# Binder replacements against Leghemoglobin 49

The target is Leghemoglobin 49 from Vicia faba.

Target sequence: GFTQQQEALVNSSWESFKQNPSYSVLFYTIILEKAPAAKGMFSFLKDSAGVVDSPKLQAHAEQVFGMVRDSAIQLQATGEVVLKNGSLGAIHIQKGVVDPHFVVVKEALLKTIKEASGDKWSEELSIAWEVAYDGLATAIKKAMS

Starting minibinder sequence: GLEELLLEMLRFFEDLMDVAEESPEAIKRVIRRHGRDARRIRGDDEEEFRLFRAILHFPAAGFFYGLEDSEFSEEEQEEILEEFVRVVEEQ

Computed backbone of the complex, before any changes:
């Protein structure tokens, strides 16, 4: 099952991400690297000064990554992710999203974590975030069926 | 194109966070503005637009996850979500 060490890796890396104010932009641009038409977008967004310094987008990124981080806490404590009623609202957003879309988002999340972690990155860290994301995605898919 | 759609998406979430504690009506107005602008910006590339929509869903889920801690009632949260779903399905 999901371990205390895995949860600790997710928690510590997330605290490190909050010291990197551009990770919300990094996440969006890395997703776009999965599409050939978007190869120049990363450079464009990094050069957009207002985006990097947006406290509102930083707060939003904390909601997004925090959602996955909170899934890690549930997995360690109980072995599964259970969505609350408000999270059921998020399920309606996902109803057009199929398995390949979940994989694209997962790959972007993991790449963002790798780049944001820098020298602190490890295979164990990546696996911990992947399992947390998979637990969340599983709960969402169950609620969609 | 996709560059403009991505910038619109970033503006959308910035605007949502700006009004997140004001009222359901303020949030719904931002959602509707987003829908109009995204529809105006989209081109004829259906694969590009489908990729945009796929990218949008997860950050949007994060926003609604954050609303669970708001002072809005469950009914008000559902009203906001229904508006978002309606706007996205019309794109």
């Amino acid at each position: 099952g999901f371990t205390q060490q895995q949860e600790a890796l997710v928690n510590s890396s997330w605290e490190s991400f909050k010291q990197n104010p551009s990770y919300s932009v990094l996440f969006y641009t890395i997703i776009l690297e999965k599409a050939p038409a978007a190869k120049g977008m990363f450079s464009f967004l990094k050069d957009s000064a207002g985006v990097v310094d947006s406290p509102k987008l930083q707060a939003h990124a904390e909601q997004v990554f925090g959602m996955v981080r909170d899934s890690a806490i549930q997995l360690q404590a109980t072995g599964e992710v259970v969505l609350k009623n408000g999270s059921l609202g998020a399920i309606h957003i996902q109803k057009g999203v199929v398995d390949p879309h979940f994989v694209v988002v997962k790959e972007a999340l993991l790449k963002t974590i790798k780049e944001a972690s820098g020298d602190k990155w490890s295979e164990e860290l990546s696996i911990a975030w992947e399992v947390a994301y998979d637990g969340l995605a599983t709960a969402i898919k169950k609620a969609m069926s | 194109g996709l560059e403009e759609l991505l910038l619109e998406m970033l503006r959308f979430f910035e605007d949502l966070m700006d009004v997140a504690e004001e009222s359901p009506e303020a949030i719904k107005r931002v959602i509707r503005r987003h829908g109009r602008d995204a529809r105006r910006i989209r081109g004829d590339d259906e694969e590009e637009f489908r990729l945009f929509r796929a990218i949008l869903h997860f950050p949007a889920a994060g926003f609604f996850y954050g609303l669970e801690d708001s002072e809005f009632s469950e009914e008000e949260q559902e009203e906001i979500l229904e508006e978002f779903v309606r706007v996205v399905e019309e794109q």

Every structure and binding outcome described here is a computational prediction, not a measurement.

## Trial 1

Problem: How does the binder fare with valine in place of Ala60 and isoleucine in place of Ala61, both in helix 3?

Solution: Predicted binding is reduced. Position 60 has no steady target contact either way, while Ile61 meets target Met67 as alanine does. The binder shifts, and its Glu14 loses a hydrogen bond to target Ser54. The added bulk may disturb the fit, but neither replacement can be singled out.

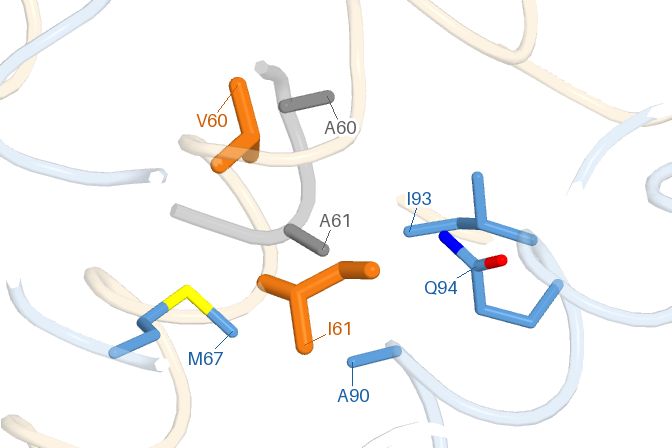
Isoleucine in place of Ala61 and valine in place of Ala60, with old side chains gray, new ones orange and target residues, including Met67, blue. These views use one predicted model apiece and draw its polar contacts as dashes; the text counts only contacts that most of the models share.

## Trial 2

Problem: What follows from threonine in place of Phe58 in binder helix 3?

Solution: Predicted affinity is much lower. Phe58 reaches into a hydrophobic pocket whose lining includes target Phe27, Val64, Met67, Val105 and Tyr133. Threonine retains only Val64, and the binder shifts. It is probably too short and polar to fill this space.

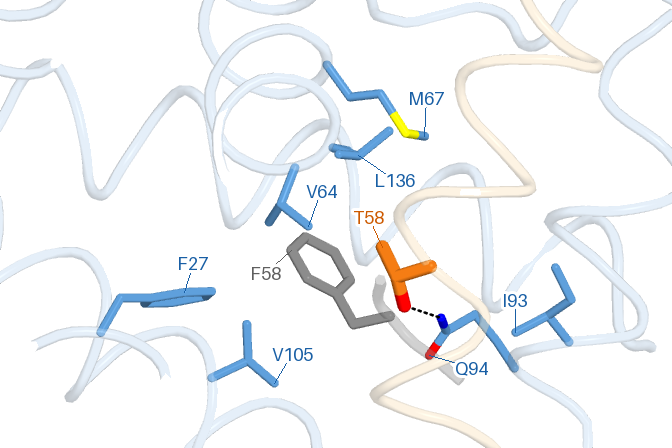
Threonine in place of Phe58, with target Phe27, Val64, Met67 and Val105.

## Trial 3

Problem: What happens with arginine in place of Phe58 and, in binder helix 4, leucine in place of Val85?

Solution: Predicted binding is greatly reduced, and no reliable bound arrangement emerges. Val85 has no steady contact to lose, whereas Phe58 occupies the hydrophobic pocket. Burying a charge there is the likelier cause, although the pair is not separated.

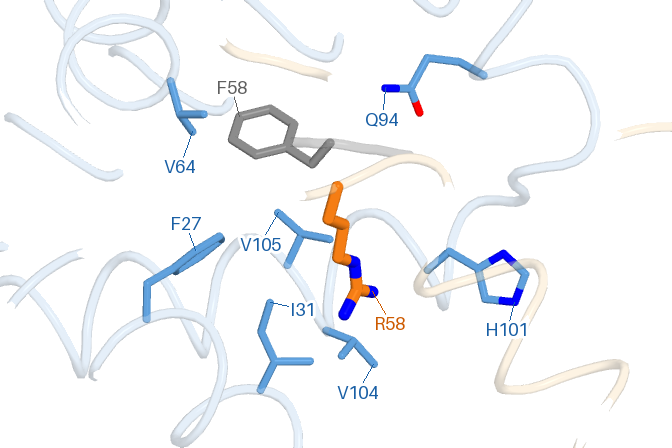
Arginine in place of Phe58, overlaid on the earlier design's pose, with target Phe27, Val64 and Val105.

## Trial 4

Problem: Binder helix 1 takes threonine in place of both Leu2 and Met17. What is the effect?

Solution: Predicted affinity is far lower. Met17 lies against target Lys56, Ala59, His60 and Gln63, and Thr17 holds none of them. Position 2 goes from no steady contact to grazing target Ala37 and Met41. Losing methionine's long, flexible reach seems the better explanation, though the replacements come together.

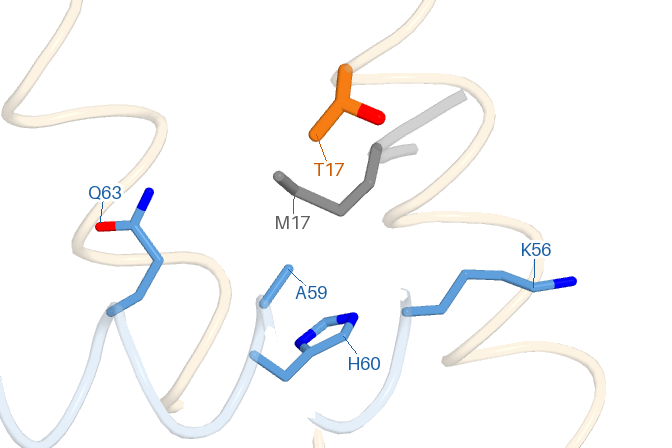
Threonine in place of Met17, with target Lys56, Ala59, His60 and Gln63.

## Trial 5

Problem: What does leucine in place of Pro59 do in binder helix 3?

Solution: Predicted binding is improved, and this becomes the best design so far. Leucine keeps the backbone hydrogen bond to target His60 and adds packing against target Phe27, His60 and Val64. Covering more nonpolar surface plausibly explains the gain, even though binder Phe58 loses target Val68. Elsewhere, binder Arg50 picks up target His101.

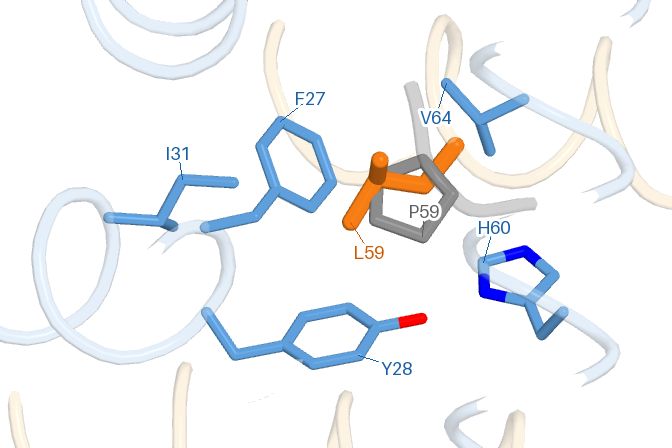
Leucine in place of Pro59, with target Phe27, His60 and Val64.

## Trial 6

Problem: With Leu59 carried forward, what comes of asparagine in place of Leu51 in binder helix 3?

Solution: Predicted binding is essentially unchanged. Leu51 rests on target Val104, while the polar asparagine only brushes target Phe102. Binder Arg50 and Ala54 also lose target His101, so these contacts appear dispensable.

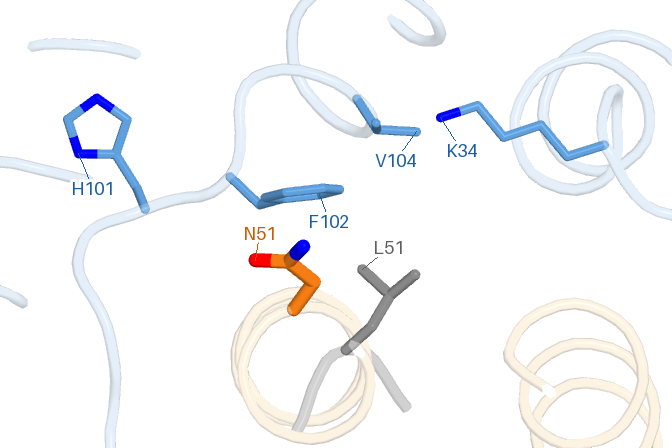
Asparagine in place of Leu51, with target His101, Phe102 and Val104.

## Trial 7

Problem: How does the binder respond to threonine in place of Ala54 and arginine in place of Leu59, both in helix 3?

Solution: Predicted affinity is much lower, and the binder cannot be placed with confidence. Beforehand, Ala54 touches target His101, and Leu59 sits against target Phe27, His60 and Val64. A charge probably suits that largely nonpolar patch poorly, but threonine's extra bulk may contribute.

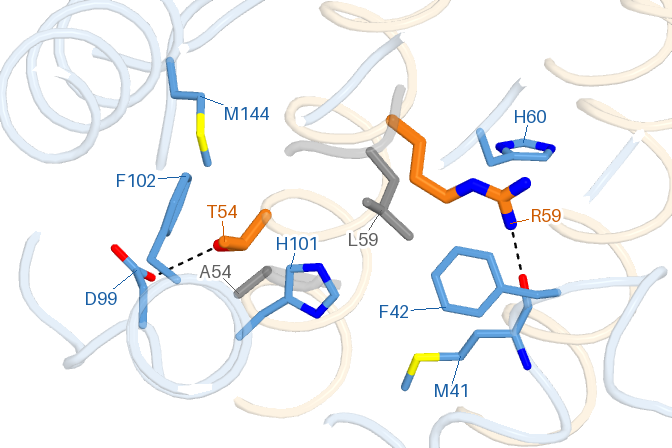
Arginine in place of Leu59 and threonine in place of Ala54, with target Met41, His60 and His101.

## Trial 8

Problem: What is the result of asparagine in place of Leu81 in binder helix 4?

Solution: Predicted affinity stays about level. Leucine contacts target Ser87 and Ile91, and asparagine finds no lasting partner. This patch of packing apparently contributes little.

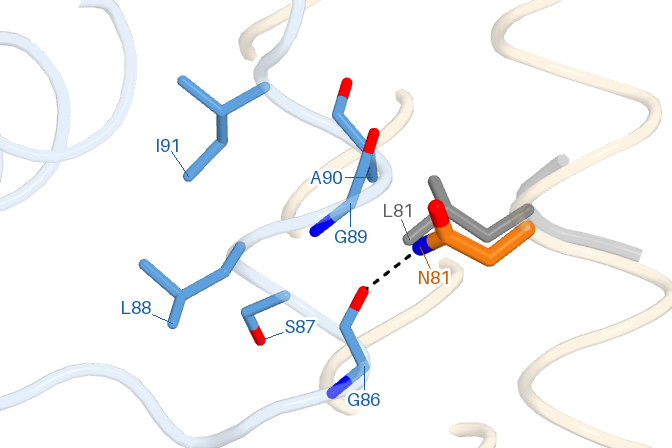
Asparagine in place of Leu81, with target Ser87, Leu88 and Ile91.

## Trial 9

Problem: Binder helix 3 receives tryptophan in place of His57. How does it compare?

Solution: There is little change in predicted binding. His57 hydrogen-bonds to the backbone of target Ile91 and lies against Ile91, His92 and Gln94. Tryptophan gives up that bond and meets target His92, Ile93 and Gly96. The larger ring's packing may offset what is lost.

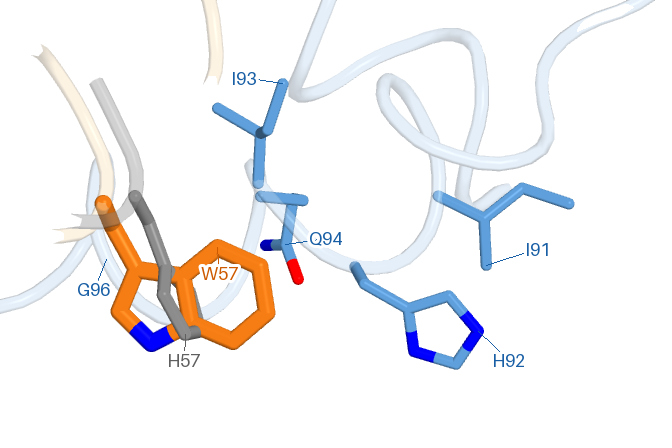
Tryptophan in place of His57, with target Ile91, His92, Ile93 and Gly96.

## Trial 10

Problem: What about leucine in place of Arg53 with valine in place of His57, both in binder helix 3?

Solution: Predicted affinity is about the same. Position 53 moves from target Gln94 to Lys95. Val57 lacks histidine's hydrogen bond but touches target Leu88, Ile91 and His92, suggesting an even trade of polar for nonpolar contact.

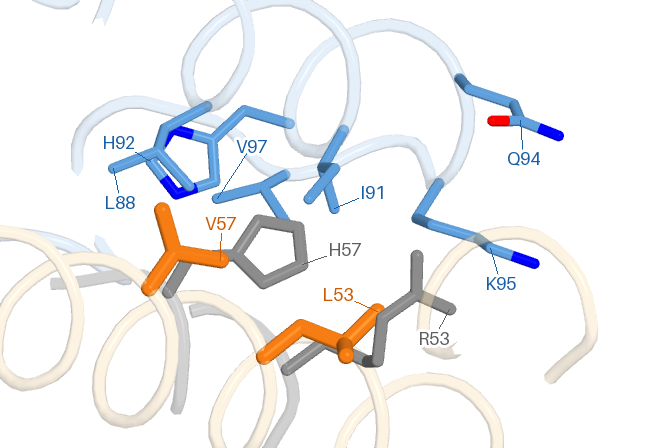
Valine in place of His57 and leucine in place of Arg53, with target Leu88, Ile91, His92 and Lys95.

## Trial 11

Problem: How does tyrosine in place of both Leu6 and Leu10, in binder helix 1, affect the design?

Solution: It leaves predicted binding roughly unchanged. Tyr6 keeps target Leu32 and exchanges Ile31 for Ala35 and Met41. Tyr10 keeps target Tyr28 and Leu32, adding Val52 and a hydrogen bond to the Tyr28 backbone. This surface seems to accommodate rings without rewarding them.

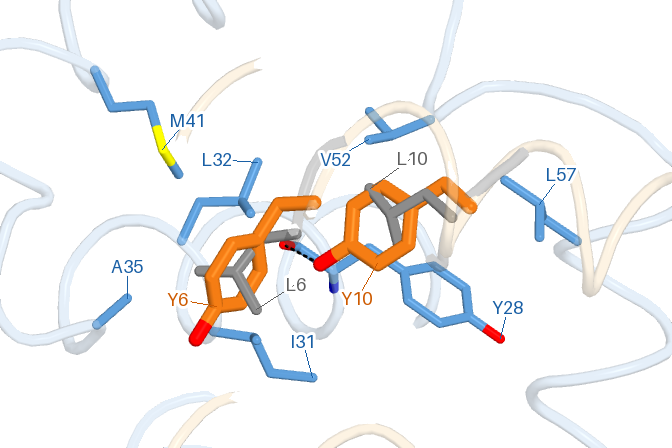
Tyrosine in place of Leu6 and Leu10, with target Tyr28, Leu32, Met41 and Val52.

## Trial 12

Problem: The binder takes isoleucine in place of Leu7 in helix 1 and tryptophan in place of Phe84 in helix 4. What results?

Solution: Predicted affinity holds steady. Position 7 switches from target Leu32 to Met41, and either ring at 84 rests on target Ile91. Both replacements preserve hydrophobic character, which may be why they are tolerated.

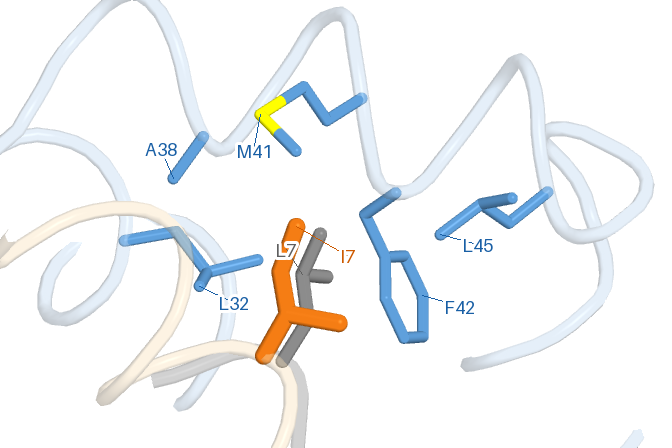
Isoleucine in place of Leu7, with target Leu32 and Met41.

## Trial 13

Problem: What is the effect of asparagine in place of Tyr65 in binder helix 3?

Solution: Predicted binding is about unchanged. Asparagine keeps target Met67 but loses tyrosine's packing and hydrogen bond with target Asp70. Either that bond matters little, or a new one between binder Glu68 and target Asn85 compensates.

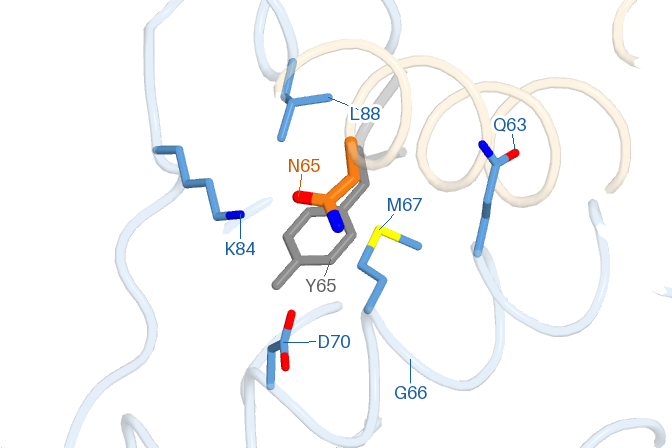
Asparagine in place of Tyr65, with target Met67 and Asp70.

## Trial 14

Problem: How does the binder do with tryptophan in place of Asp18 in helix 1 and isoleucine in place of Phe64 in helix 3?

Solution: Predicted affinity is similar. Trp18 leans on target Lys56, which aspartate only grazes. Ile64 gives up phenylalanine's contact with target Ile91 and just reaches Ala90 and Ile93. A gain and a loss may cancel, or both may be minor.

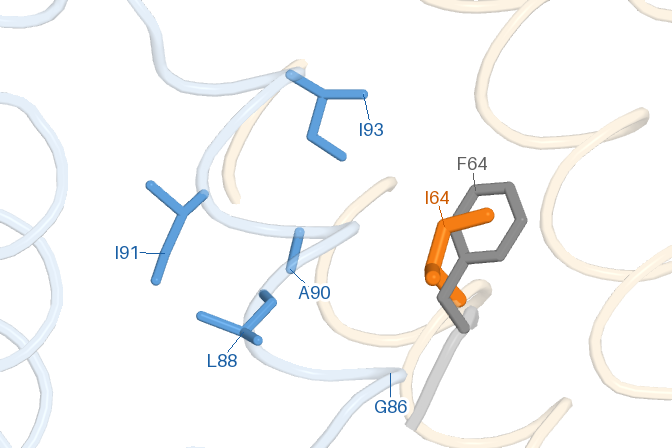
Isoleucine in place of Phe64, with target Ala90, Ile91 and Ile93.

## Trial 15

Problem: What happens with isoleucine in place of Arg53 and leucine in place of His57 in binder helix 3?

Solution: Predicted affinity is higher, and both replacements join Leu59 in the best design so far. Position 53 trades target Gln94 for Lys95. Leu57 sits against target Ile91 and His92 without histidine's hydrogen bond, and binder Ala54 gains target Val97.

The similarly nonpolar pair in trial 10 brings no gain, so shape probably matters beyond hydrophobicity. The contacts do not clearly explain the difference, and neither replacement can take sole credit.

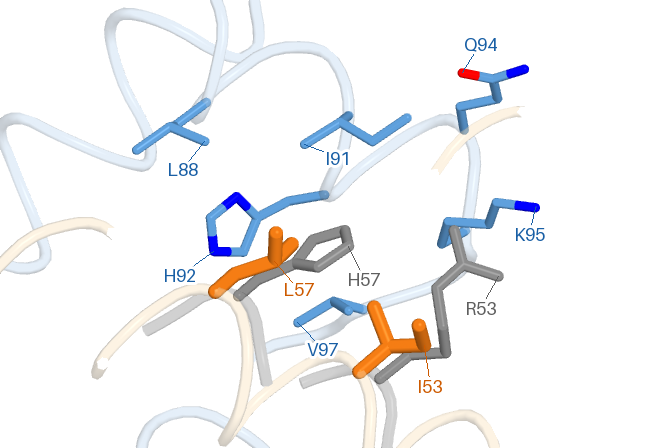
Leucine in place of His57 and isoleucine in place of Arg53, with target Ile91, His92, Lys95 and Val97.

## Trial 16

Problem: On this design, what does isoleucine in place of Glu3 do in binder helix 1?

Solution: Predicted binding remains much the same. Position 3 leaves target Met41 and Phe44 for Leu32 and Ala35, while binder Leu7 and Arg11 lose target Val51. The packing appears to be redistributed with no net benefit.

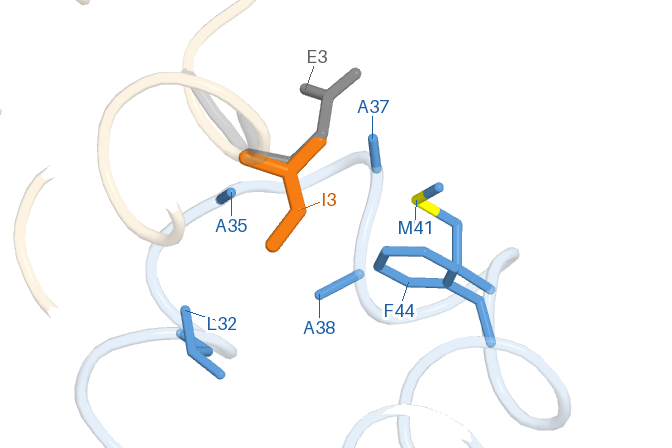
Isoleucine in place of Glu3, with target Leu32, Ala35, Met41 and Phe44.

## Trial 17

Problem: What follows from proline in place of Glu71 and leucine in place of Gln91, both outside the binder's helices?

Solution: Predicted affinity is effectively unchanged. Neither residue at 71 steadily touches the target, and both at 91 merely skim target Lys95. Binder Tyr65 loses its hydrogen bond to target Asp70, again without evident cost.

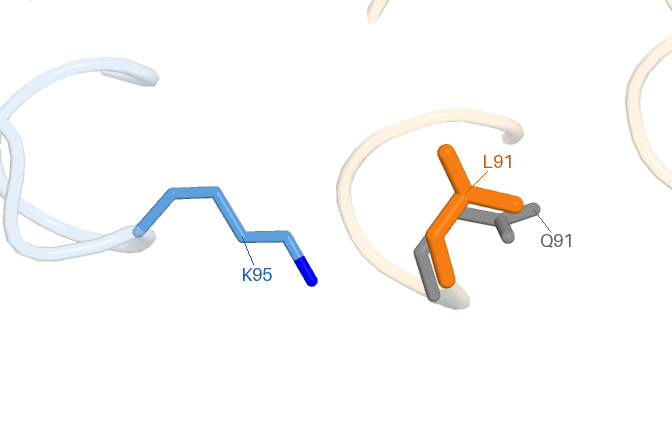
Leucine in place of Gln91, with target Lys95.

## Trial 18

Problem: The binder receives phenylalanine in place of Leu2 in helix 1 and glutamine in place of Gly62 in helix 3. How does it fare?

Solution: Predicted binding is sharply reduced. Phe2 keeps target Ala35 and adds Pro36. Gln62 presses on target Gln63, Val64 and Met67, which glycine scarcely reaches. Meanwhile binder Leu57 loses target His92, and binder Phe58 exchanges target Val64 for Phe102 and Ile140. Glutamine may wedge helix 3 out of its preferred fit, though Phe2 could share the responsibility.

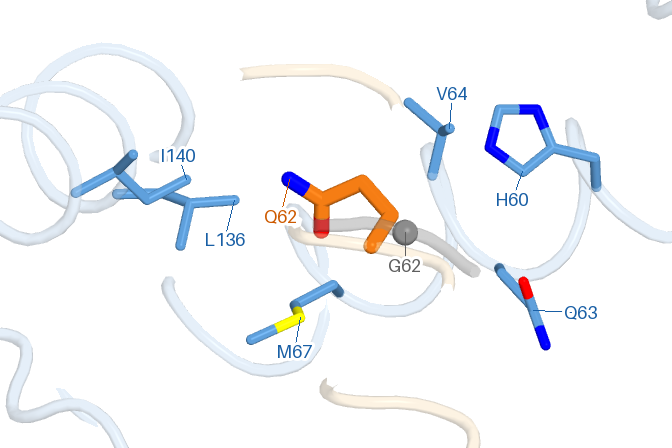
Glutamine in place of Gly62, with target Gln63, Val64 and Met67.

## Trial 19

Problem: What does lysine in place of Gly62 in binder helix 3 do alone?

Solution: Predicted affinity is far lower, with no dependable bound structure from which to read new contacts. Glycine lies close to target Gln63, Val64 and Met67. Together with trial 18, this suggests too little room for a long polar side chain, charged or not.

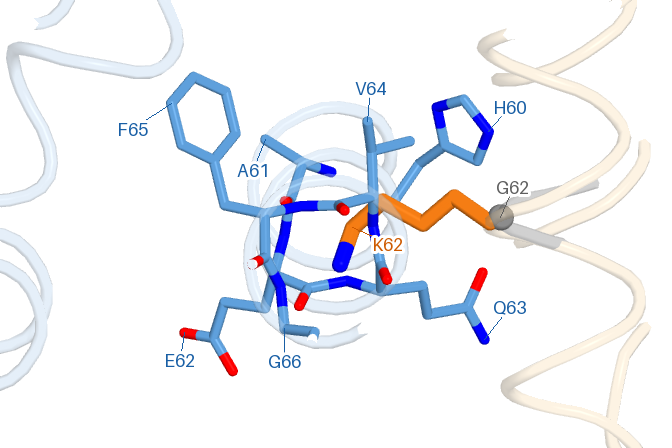
Lysine in place of Gly62, overlaid on the earlier design's pose, with target His60, Gln63 and Val64.

## The best design and what the target favors

The overall best comes from trial 15, with isoleucine in place of Arg53, leucine in place of His57 and leucine in place of Pro59. Its predicted binding is greatly improved over the start, and its interface is modelled with confidence.

Final sequence: GLEELLLEMLRFFEDLMDVAEESPEAIKRVIRRHGRDARRIRGDDEEEFRLFIAILLFLAAGFFYGLEDSEFSEEEQEEILEEFVRVVEEQ

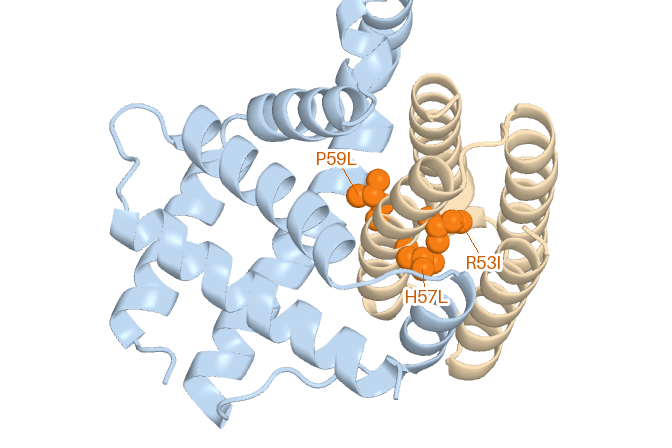
The whole final complex, with the target pale blue, the binder pale orange and side chains that differ from the start as orange spheres.

The predictions favor a hydrophobic face on binder helix 3. Phe58 fills the pocket at target Val64, Met67, Val105 and Tyr133. Leu59 covers target Phe27 and Ile31 while keeping a backbone hydrogen bond to His60. Ile53 and Leu57 are favored as a pair, against target Lys95, Ile91 and His92. On helix 1, the long Met17 side chain beside target Lys56 and His60 appears worth keeping, although that evidence comes from a paired replacement.

Binder positions 3, 6, 7, 10, 18, 51, 64, 65, 71, 81, 84 and 91 tolerate the replacements tried, and an extra contact or hydrogen bond does not by itself raise predicted affinity. The predictions argue against a small polar residue at binder position 58, and probably against arginine at 58 or 59 and added bulk at 60 and 61 together. At 62, they favor keeping glycine and avoiding long polar side chains.